The starting design was a 64-residue minibinder that laid two helices against its target, a bacterial NUDIX domain-containing protein. All structures and outcomes described here were predicted by computation, not measured in experiments.

Target sequence: MSRRDKNKNSPEVVVILPYRGNRVLMQLRDFKSDIVFPGQWGFFGGSIENGEKPKEAAWRELFEEISYKPDTLHKLDTAIIPEIDKIILHSFFCPLTTSVEELVLNEGLDFGLFTLEEIMTKKLFSQKMGRFFPVVPVDHIVITIKKLFNHLKENE

Starting design: MTLREQLASAIEAYGDFYAELMEAIRSGKGSEEDIRQLRMILPAFERWIDRLIELIEEEEAAQQ

Here is the predicted structure of the unmutated complex.
């Protein structure tokens, strides 16, 4: 789903972090002229649609983008991101229980599983494109991944 | 990260991709697919850089 909706005050978006072990599944954004952060690694997600609750949007976006229906989808956080027009960002997470090869790439240029350490290098290799692309340069990427893995440790 | 830091990151990425394209052309060893990709990547980052410049100008105008 495109993130090119005109940002008025306090638009609401969701992101989803599918994880396996100490890795998060990231999406390489495509080159559409109307999207933000083209050609950069980020989280799956998009805008909440009319009448949709945030969790419903998270289920929809994940299925639309990679055809993945996890057994469980959990809320991680809600934050206001001042650097991006004060958007209200609802973050979700889920276990990734299928192999990456079984996922369907419906949106974006690639996806891949990466550790926090790899993501903090700010460039990730795309197997499908055969080259490195930058990570979306927003502090919230690293903050959210740290929060996820702290949450998972606390709930072992 | 500020918008200006995002812009610097985008310009750095553009420069890296530009260097890749130049090397592929100079060496004659770049695959047709590699060159095709770079020719899609470079305009995408250029448009994103232009958009970031617009956002910075809007932010600065709003601070007056």
């Amino acid at each position: 789903m495109s993130r090119r909706d005109k940002n008025k005050n306090s638009p609401e978006v969701v992101v989803i972090l599918p994880y396996r072990g100490n890795r998060v599944l990231m999406q390489l954004r495509d080159f559409k002229s109307d999207i933000v952060f083209p050609g950069q690694w980020g989280f799956f997600g998009g805008s909440i649609e009319n009448g949709e609750k945030p969790k419903e949007a998270a289920w929809r976006e994940l299925f639309e983008e990679i055809s993945y229906k996890p057994d469980t989808l959990h809320k991680l956080d809600t934050a206001i991101i001042p650097e991006i027009d004060k958007i209200i960002l609802h973050s979700f997470f889920c276990p990734l229980t299928t192999s990456v090869e079984e996922l369907v790439l419906n949106e974006g240029l690639d996806f891949g599983l990466f550790t926090l350490e790899e993501i903090m290098t700010k460039k990730l290799f795309s197997q499908k494109m055969g080259r490195f692309f930058p990570v979306v340069p927003v502090d919230h990427i690293v903050i959210t991944i740290k929060k996820l893995f702290n949450h998972l440790k606390e709930n072992e | 990260m500020t918008l200006r830091e995002q812009l610097a990151s985008a310009i750095e990425a553009y420069g890296d991709f530009y260097a890749e394209l130049m090397e592929a052309i100079r060496s004659g060893k770049g695959s047709e697919e590699d060159i095709r990709q770079l020719r899609m990547i470079l305009p995408a980052f250029e448009r994103w850089i232009d958009r970031l410049i617009e956002l910075i100008e809007e932010e600065e105008a709003a601070q007056q």

On the binder's first helix, Q6 and S9 rested on target F37 and P137, F17 lay against target F133 and P134, and D16 and E20 formed salt bridges with target K123 and R131. On the second helix, D34, Q37 and L38 gathered around target R131, while M40, I41 and A44 covered target F31. Farther along, binder F45 and W48 lay over the target segment from V36 to Q40. Each trial made replacements in the best design so far, called the parent sequence.

## Trial 1: S9D, L38Q, M40F

Placed in the parent sequence, S9D, L38Q and M40F shifted predicted binding very unfavorably. The original side chains had rested on target P137, R131 and F31, respectively, but the variant could not be positioned reliably. A charge beside proline, a polar group in place of leucine or a rigid ring in place of methionine could each have contributed.

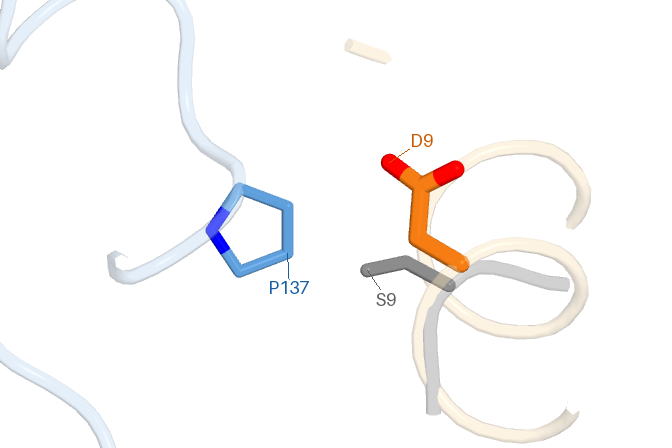
S9D near target P137, with the variant laid onto the parent pose, the old side chain in gray, the new in orange and target residues in blue. Throughout, dashed lines are the polar contacts of just the one model drawn; some don't hold up in repeat predictions, and the text doesn't count them.

## Trial 2: L38W, A44M, R47S

The L38W, A44M and R47S variant was predicted to bind much less strongly. Binder M44 still met target F31, but W38 lost leucine's contact with target R131, and S47 kept neither arginine's hydrogen bond to the target F31 backbone nor its contact with target S33. The binder shifted, with its F45 leaving target Q40 and meeting F31. The bulkier side chains may have displaced the helix.

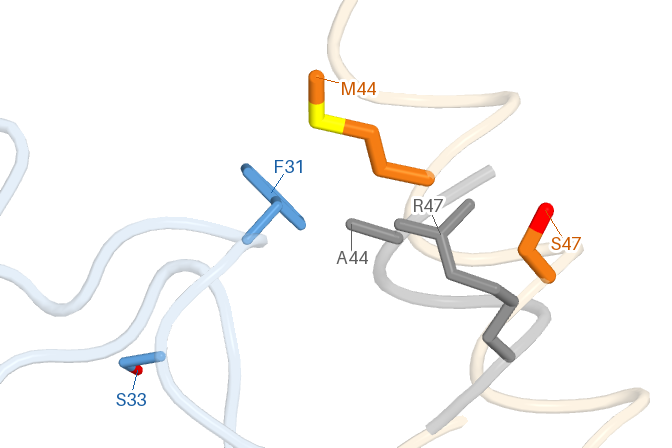
A44M and R47S with target F31 and S33.

## Trial 3: D34E, Q37E, A44S

With D34E, Q37E and A44S, the binder was expected to engage the target far less readily. Binder E34 lost the salt bridge to target R131, and E37 only grazed target M129, giving up glutamine's hydrogen bonds to R131 and the M129 backbone. Binder S44 stayed on target F31, although R47 lost its contacts. Glutamate cannot donate a hydrogen bond as glutamine does, and added negative charge apparently did not substitute for suitable geometry.

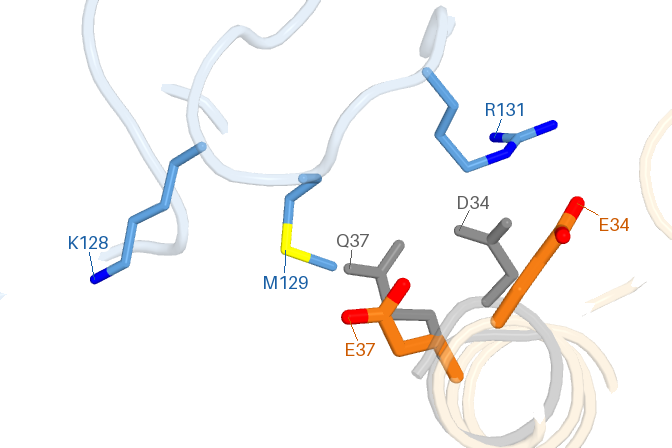
Q37E and D34E with target K128, M129 and R131.

## Trial 4: E20K, F45V

For E20K and F45V, predicted binding moved steeply downward, and no dependable pose emerged. Lysine put a positive charge where glutamate had paired with target R131. Valine was probably too short to replace a ring that had covered target G39, Q40 and P134. Either replacement could explain the decline.

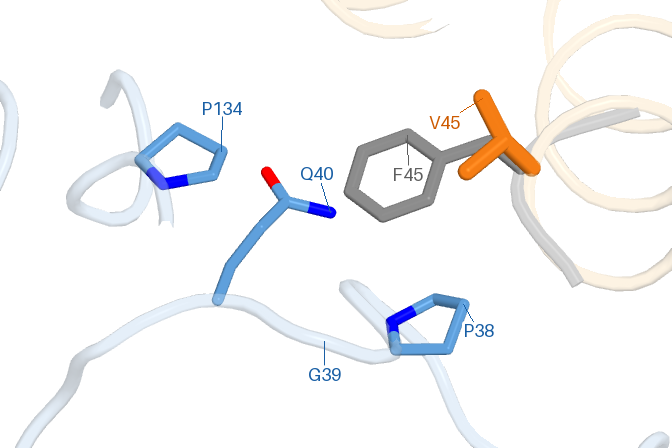
F45V near target P38, G39, Q40 and P134, with the variant laid onto the parent pose.

## Trial 5: M1R, E20H, A44E

Introducing M1R, E20H and A44E moved modelled binding sharply for the worse and left the binder's placement uncertain. Binder M1 had touched target P137 and made a backbone hydrogen bond to target D139, while E20 had paired with target R131. A44E put a longer, charged group where a methyl had met target F31, plausibly an awkward fit.

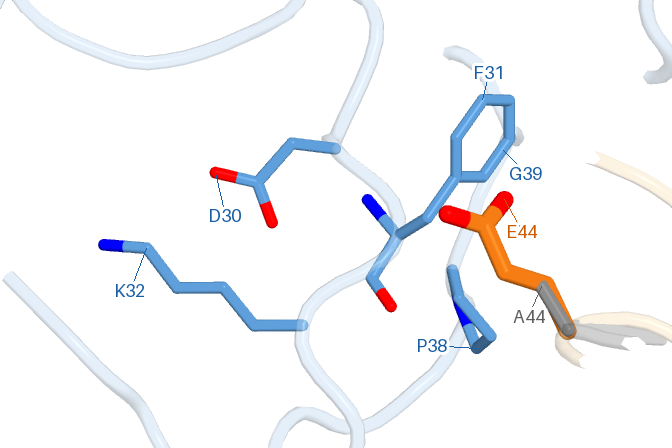
A44E near target F31, P38 and G39, with the variant laid onto the parent pose.

## Trial 6: S9Y, A13L, E20D

The variant carrying S9Y, A13L and E20D probably bound far more weakly, according to the prediction. Binder Y9 stayed on target P137, L13 made fuller contact than alanine with target P134, and W48 gained target Q40. However, the shorter D20 scarcely reached target R131, binder F17 left target F133, and binder F45 left target G39 and Q40. Added bulk on the first helix may have unseated these rings.

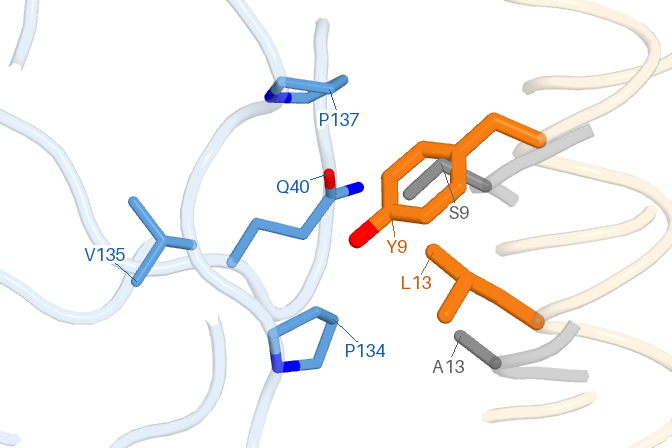
S9Y and A13L with target Q40, P134, V135 and P137.

## Trial 7: L38F, F45D, R47H

Once L38F, F45D and R47H were in place, the binder was predicted to associate much less readily, with no trustworthy pose. The parent residues had met the target at R131, around G39 and P134, and at F31 and S33, respectively. F45D was a plausible cause, since burying a carboxylate in place of an aromatic ring costs favorable interactions with water.

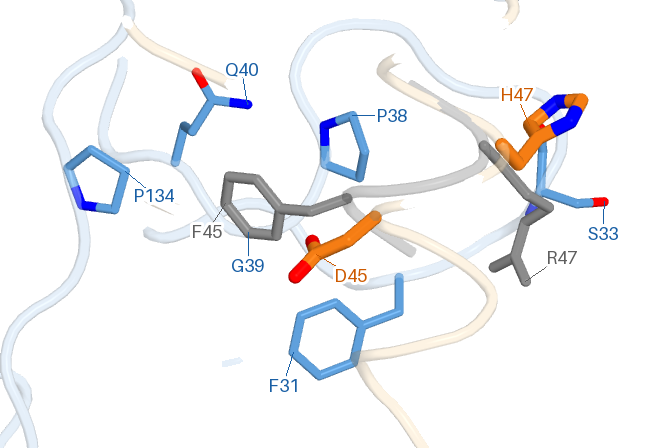
F45D and R47H near target F31, S33, G39, Q40 and P134, with the variant laid onto the parent pose.

## Trial 8: A13V, Q37K

After A13V and Q37K, the computed trend in binding was strongly downward, and the pose was unresolved. Binder A13 had only brushed target P134, and branched valine may have crowded it. Lysine could not accept a hydrogen bond from target R131 as glutamine could, and may have repelled it instead.

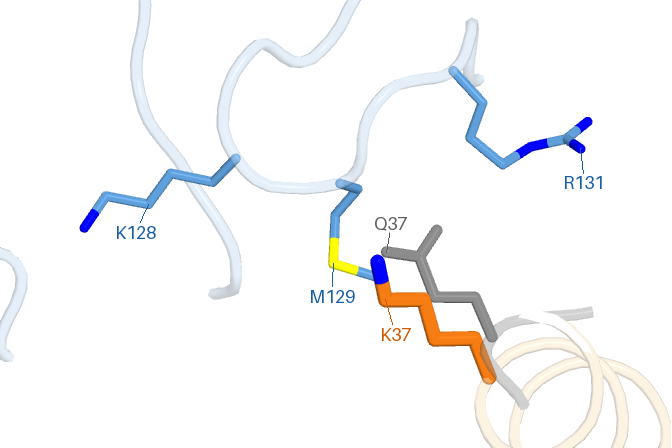
Q37K with target K128, M129 and R131.

## Trial 9: F45M, R47D

In the parent sequence, F45M and R47D produced a large unfavorable shift in predicted binding. Binder M45 settled on target F31 instead of G39, Q40 and P134, while binder M40 lost F31. Binder D47 kept none of arginine's contacts. Methionine preserved hydrophobicity at position 45 but apparently could not stand in for a flat ring.

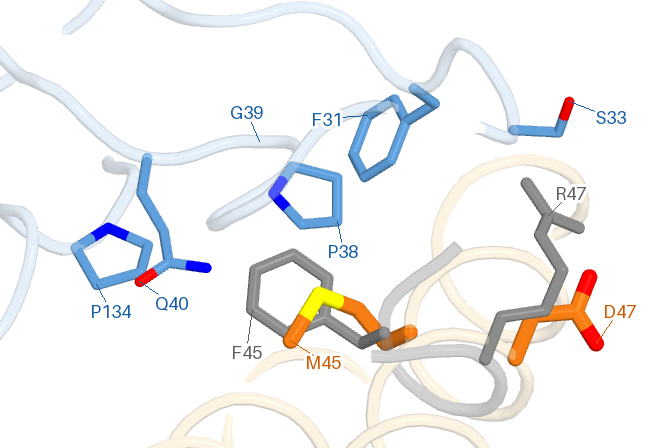
F45M and R47D with target F31, S33, G39, Q40 and P134.

## Trial 10: E20W, Q37F, L38E

The E20W, Q37F and L38E variant was expected to bind far less strongly and had no reliable placement. All the original residues had contacted target R131. The new rings lacked the oxygen atoms that had engaged its charged tip, while glutamate replaced a nonpolar neighbor, so the arginine's surroundings were probably disrupted.

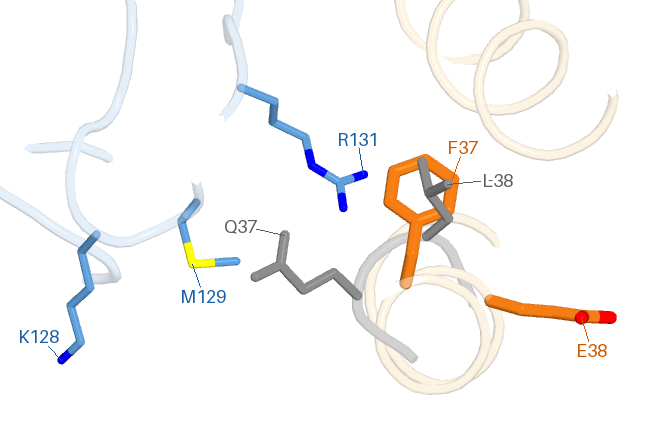
Q37F and L38E with target K128, M129 and R131.

## Trial 11: F17M, I41Y

Bearing F17M and I41Y, the binder was modelled as engaging the target much less readily, without a credible pose. Both original side chains had pressed against target F133, with binder F17 also meeting target P134 and I41 meeting target F31. Removing one ring and adding another elsewhere likely spoiled this nonpolar fit.

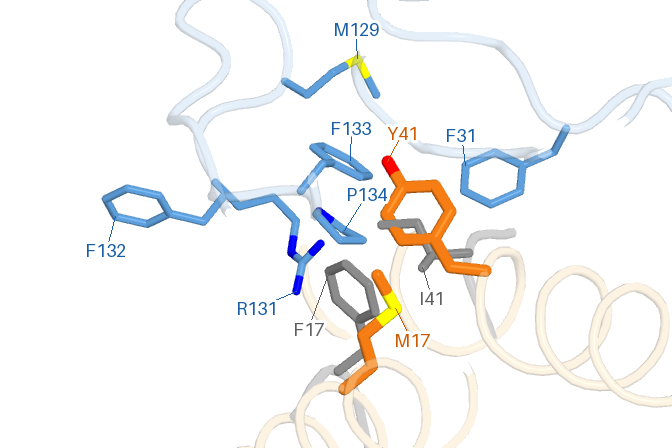
I41Y and F17M with target F31, F133 and P134.

## Trial 12: Q6W, R26D, M40E

For Q6W, R26D and M40E, predicted binding moved upward, and this variant became the parent sequence. Whereas binder Q6 had rested only on target F37, W6 also reached target E83, I84 and V138. Binder E40 remained against target F31, and position 26 made no lasting contact before or after. Binder A13 settled onto target P134, while R47 lost its hold on target F31 and S33. The broad tryptophan ring covering a largely nonpolar patch offered the likeliest explanation, although it was not tested alone.

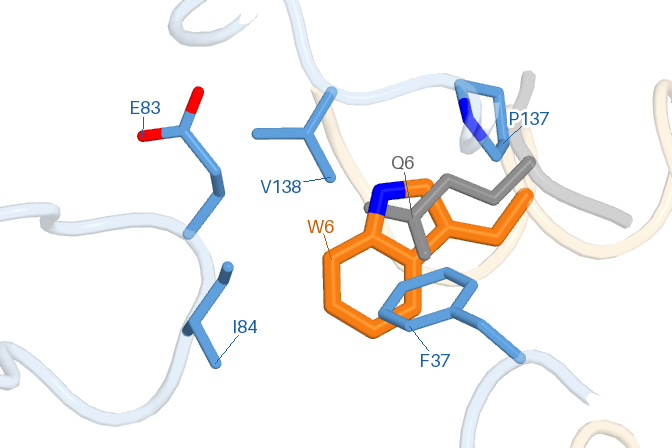
Q6W with target F37, E83, I84, P137 and V138.

## Trial 13: D16S, F17W, R47D

Added to the new parent sequence, D16S, F17W and R47D shifted predicted binding very unfavorably, and no firm pose was found. Serine removed the charge paired with target K123, and tryptophan may have overfilled phenylalanine's place against target R131, F133 and P134. Binder R47 had only grazed target F31 in this parent, leaving little contact to lose.

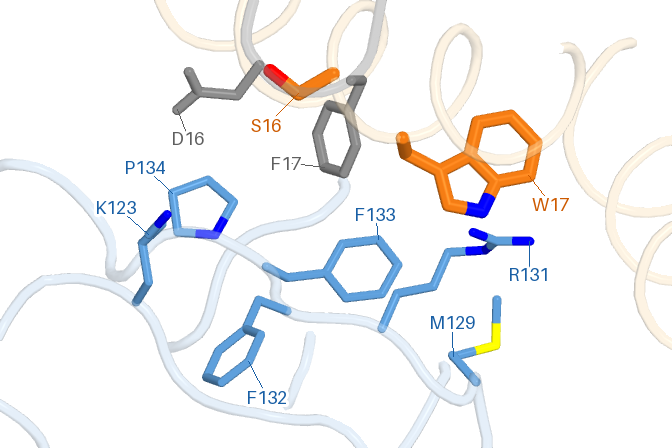
F17W and D16S with target K123, R131, F133 and P134.

## Trial 14: F17A, E20D, L38Y

The F17A, E20D and L38Y variant was predicted to bind much more weakly and could not be placed with confidence. Alanine removed the ring lying on target F133 and P134, aspartate shortened the partner of target R131, and tyrosine added bulk beside that arginine. Together with F17M and F17W, this suggested a preference for phenylalanine, though other replacements accompanied each.

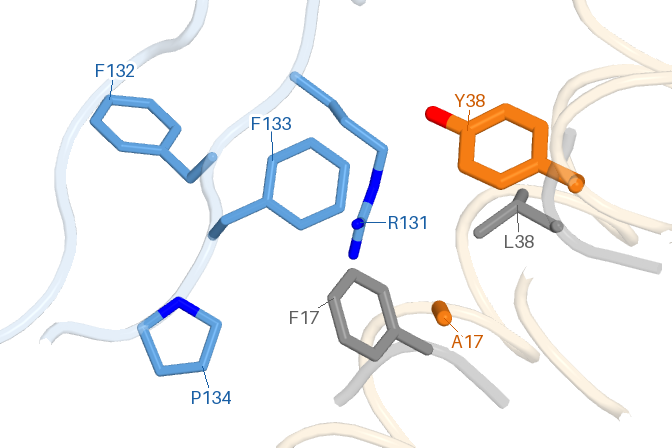
F17A and L38Y with target R131, F132, F133 and P134.

## Trial 15: A13K, D34S, A44P

With A13K, D34S and A44P, the binder was expected to associate far less readily, and its pose was indeterminate. Lysine put a long, charged chain where alanine had met target P134, and serine removed the charge paired with target R131. Proline, replacing the alanine against target F31, may have distorted the second helix.

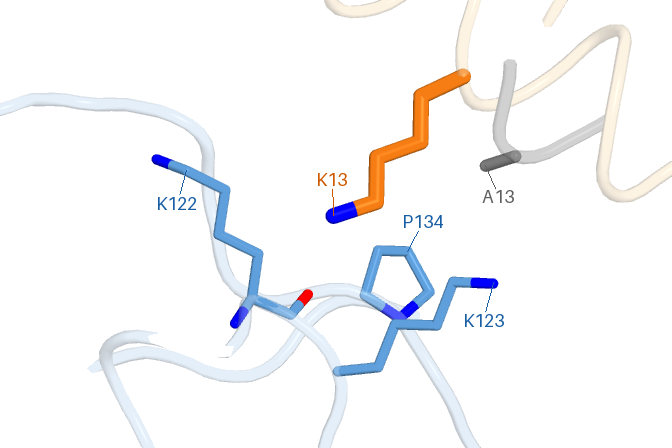
A13K near target K122, K123 and P134, with the variant laid onto the parent pose.

## Trial 16: M1S, E20Q

After M1S and E20Q, the direction of computed binding was upward, and both replacements were carried forward. Binder S1 gave up methionine's contact with target P137 and a backbone hydrogen bond to target E83. Binder Q20 exchanged the salt bridge with target R131 for a hydrogen bond, and R47 regained its bond to the target F31 backbone. These contacts did not clearly explain the gain, but they showed that position 20 did not need a charge.

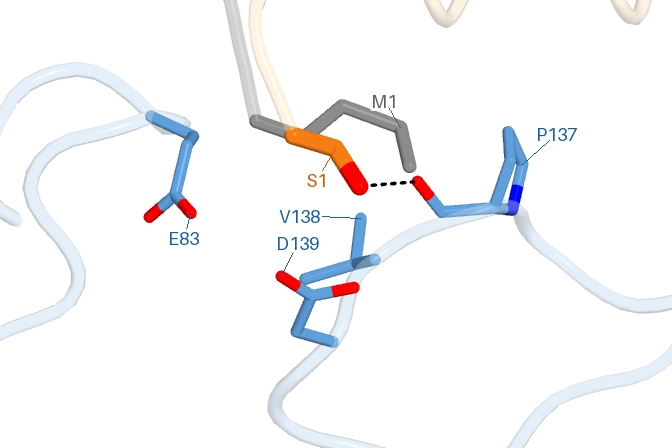
M1S with target E83, P137, V138 and D139.

## Trial 17: F45S, E58S

Placed in this parent sequence, F45S and E58S caused a large drop in predicted binding. Neither serine held a contact with the target. Binder F17 also lost target P134, and binder E40 and R47 lost target F31. Because binder E58 had only skimmed target R4, removal of the ring from target G39, Q40 and P134 was the likelier cause.

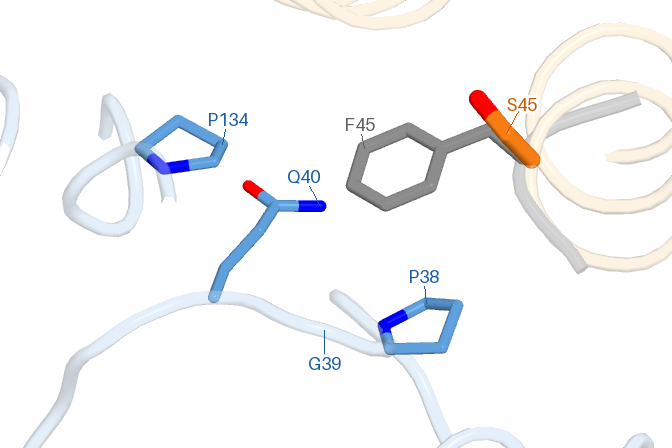
F45S with target P38, G39, Q40 and P134.

## The resulting design and what the predictions favored

The best design overall came from trial 16 and carried M1S, Q6W, E20Q, R26D and M40E. It was predicted to bind better than the starting design, with a confidently modelled interface.

Final design: STLREWLASAIEAYGDFYAQLMEAIDSGKGSEEDIRQLREILPAFERWIDRLIELIEEEEAAQQ

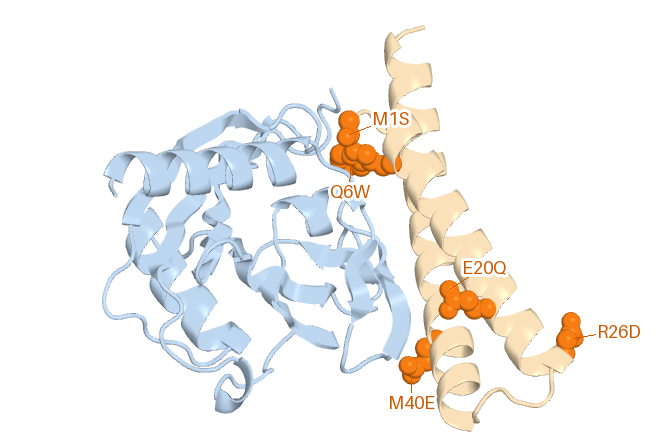
The whole final complex, with the target in pale blue, the binder in pale orange and side chains that differ from the start as orange spheres.

The predictions favored a closely fitted nonpolar center, with binder F17 and I41 on target F133, and binder F45 over target G39, Q40 and P134. Every variant that replaced F45 fared far worse. Tryptophans flanked this center. Binder W6 covered target F37, I84 and V138 and, in the final design, hydrogen-bonded to the target P137 backbone, while W48, never varied, lay on target V36, F37 and P38. Small residues appeared to suit binder positions 9, 13 and 44, facing target P137, P134 and F31.

Around target R131, the predictions favored binder D34 for a salt bridge, Q20 and Q37 for hydrogen bonds, and L38 for packing, with D16 pairing with target K123 nearby. The contacts of binder M1 and R47 appeared dispensable, and position 40 tolerated glutamate. Since replacements always came in groups, these preferences remained inferences. They argued against reshaping the central phenylalanines, crowding the small positions, or placing positive charges or bulky rings beside target R131.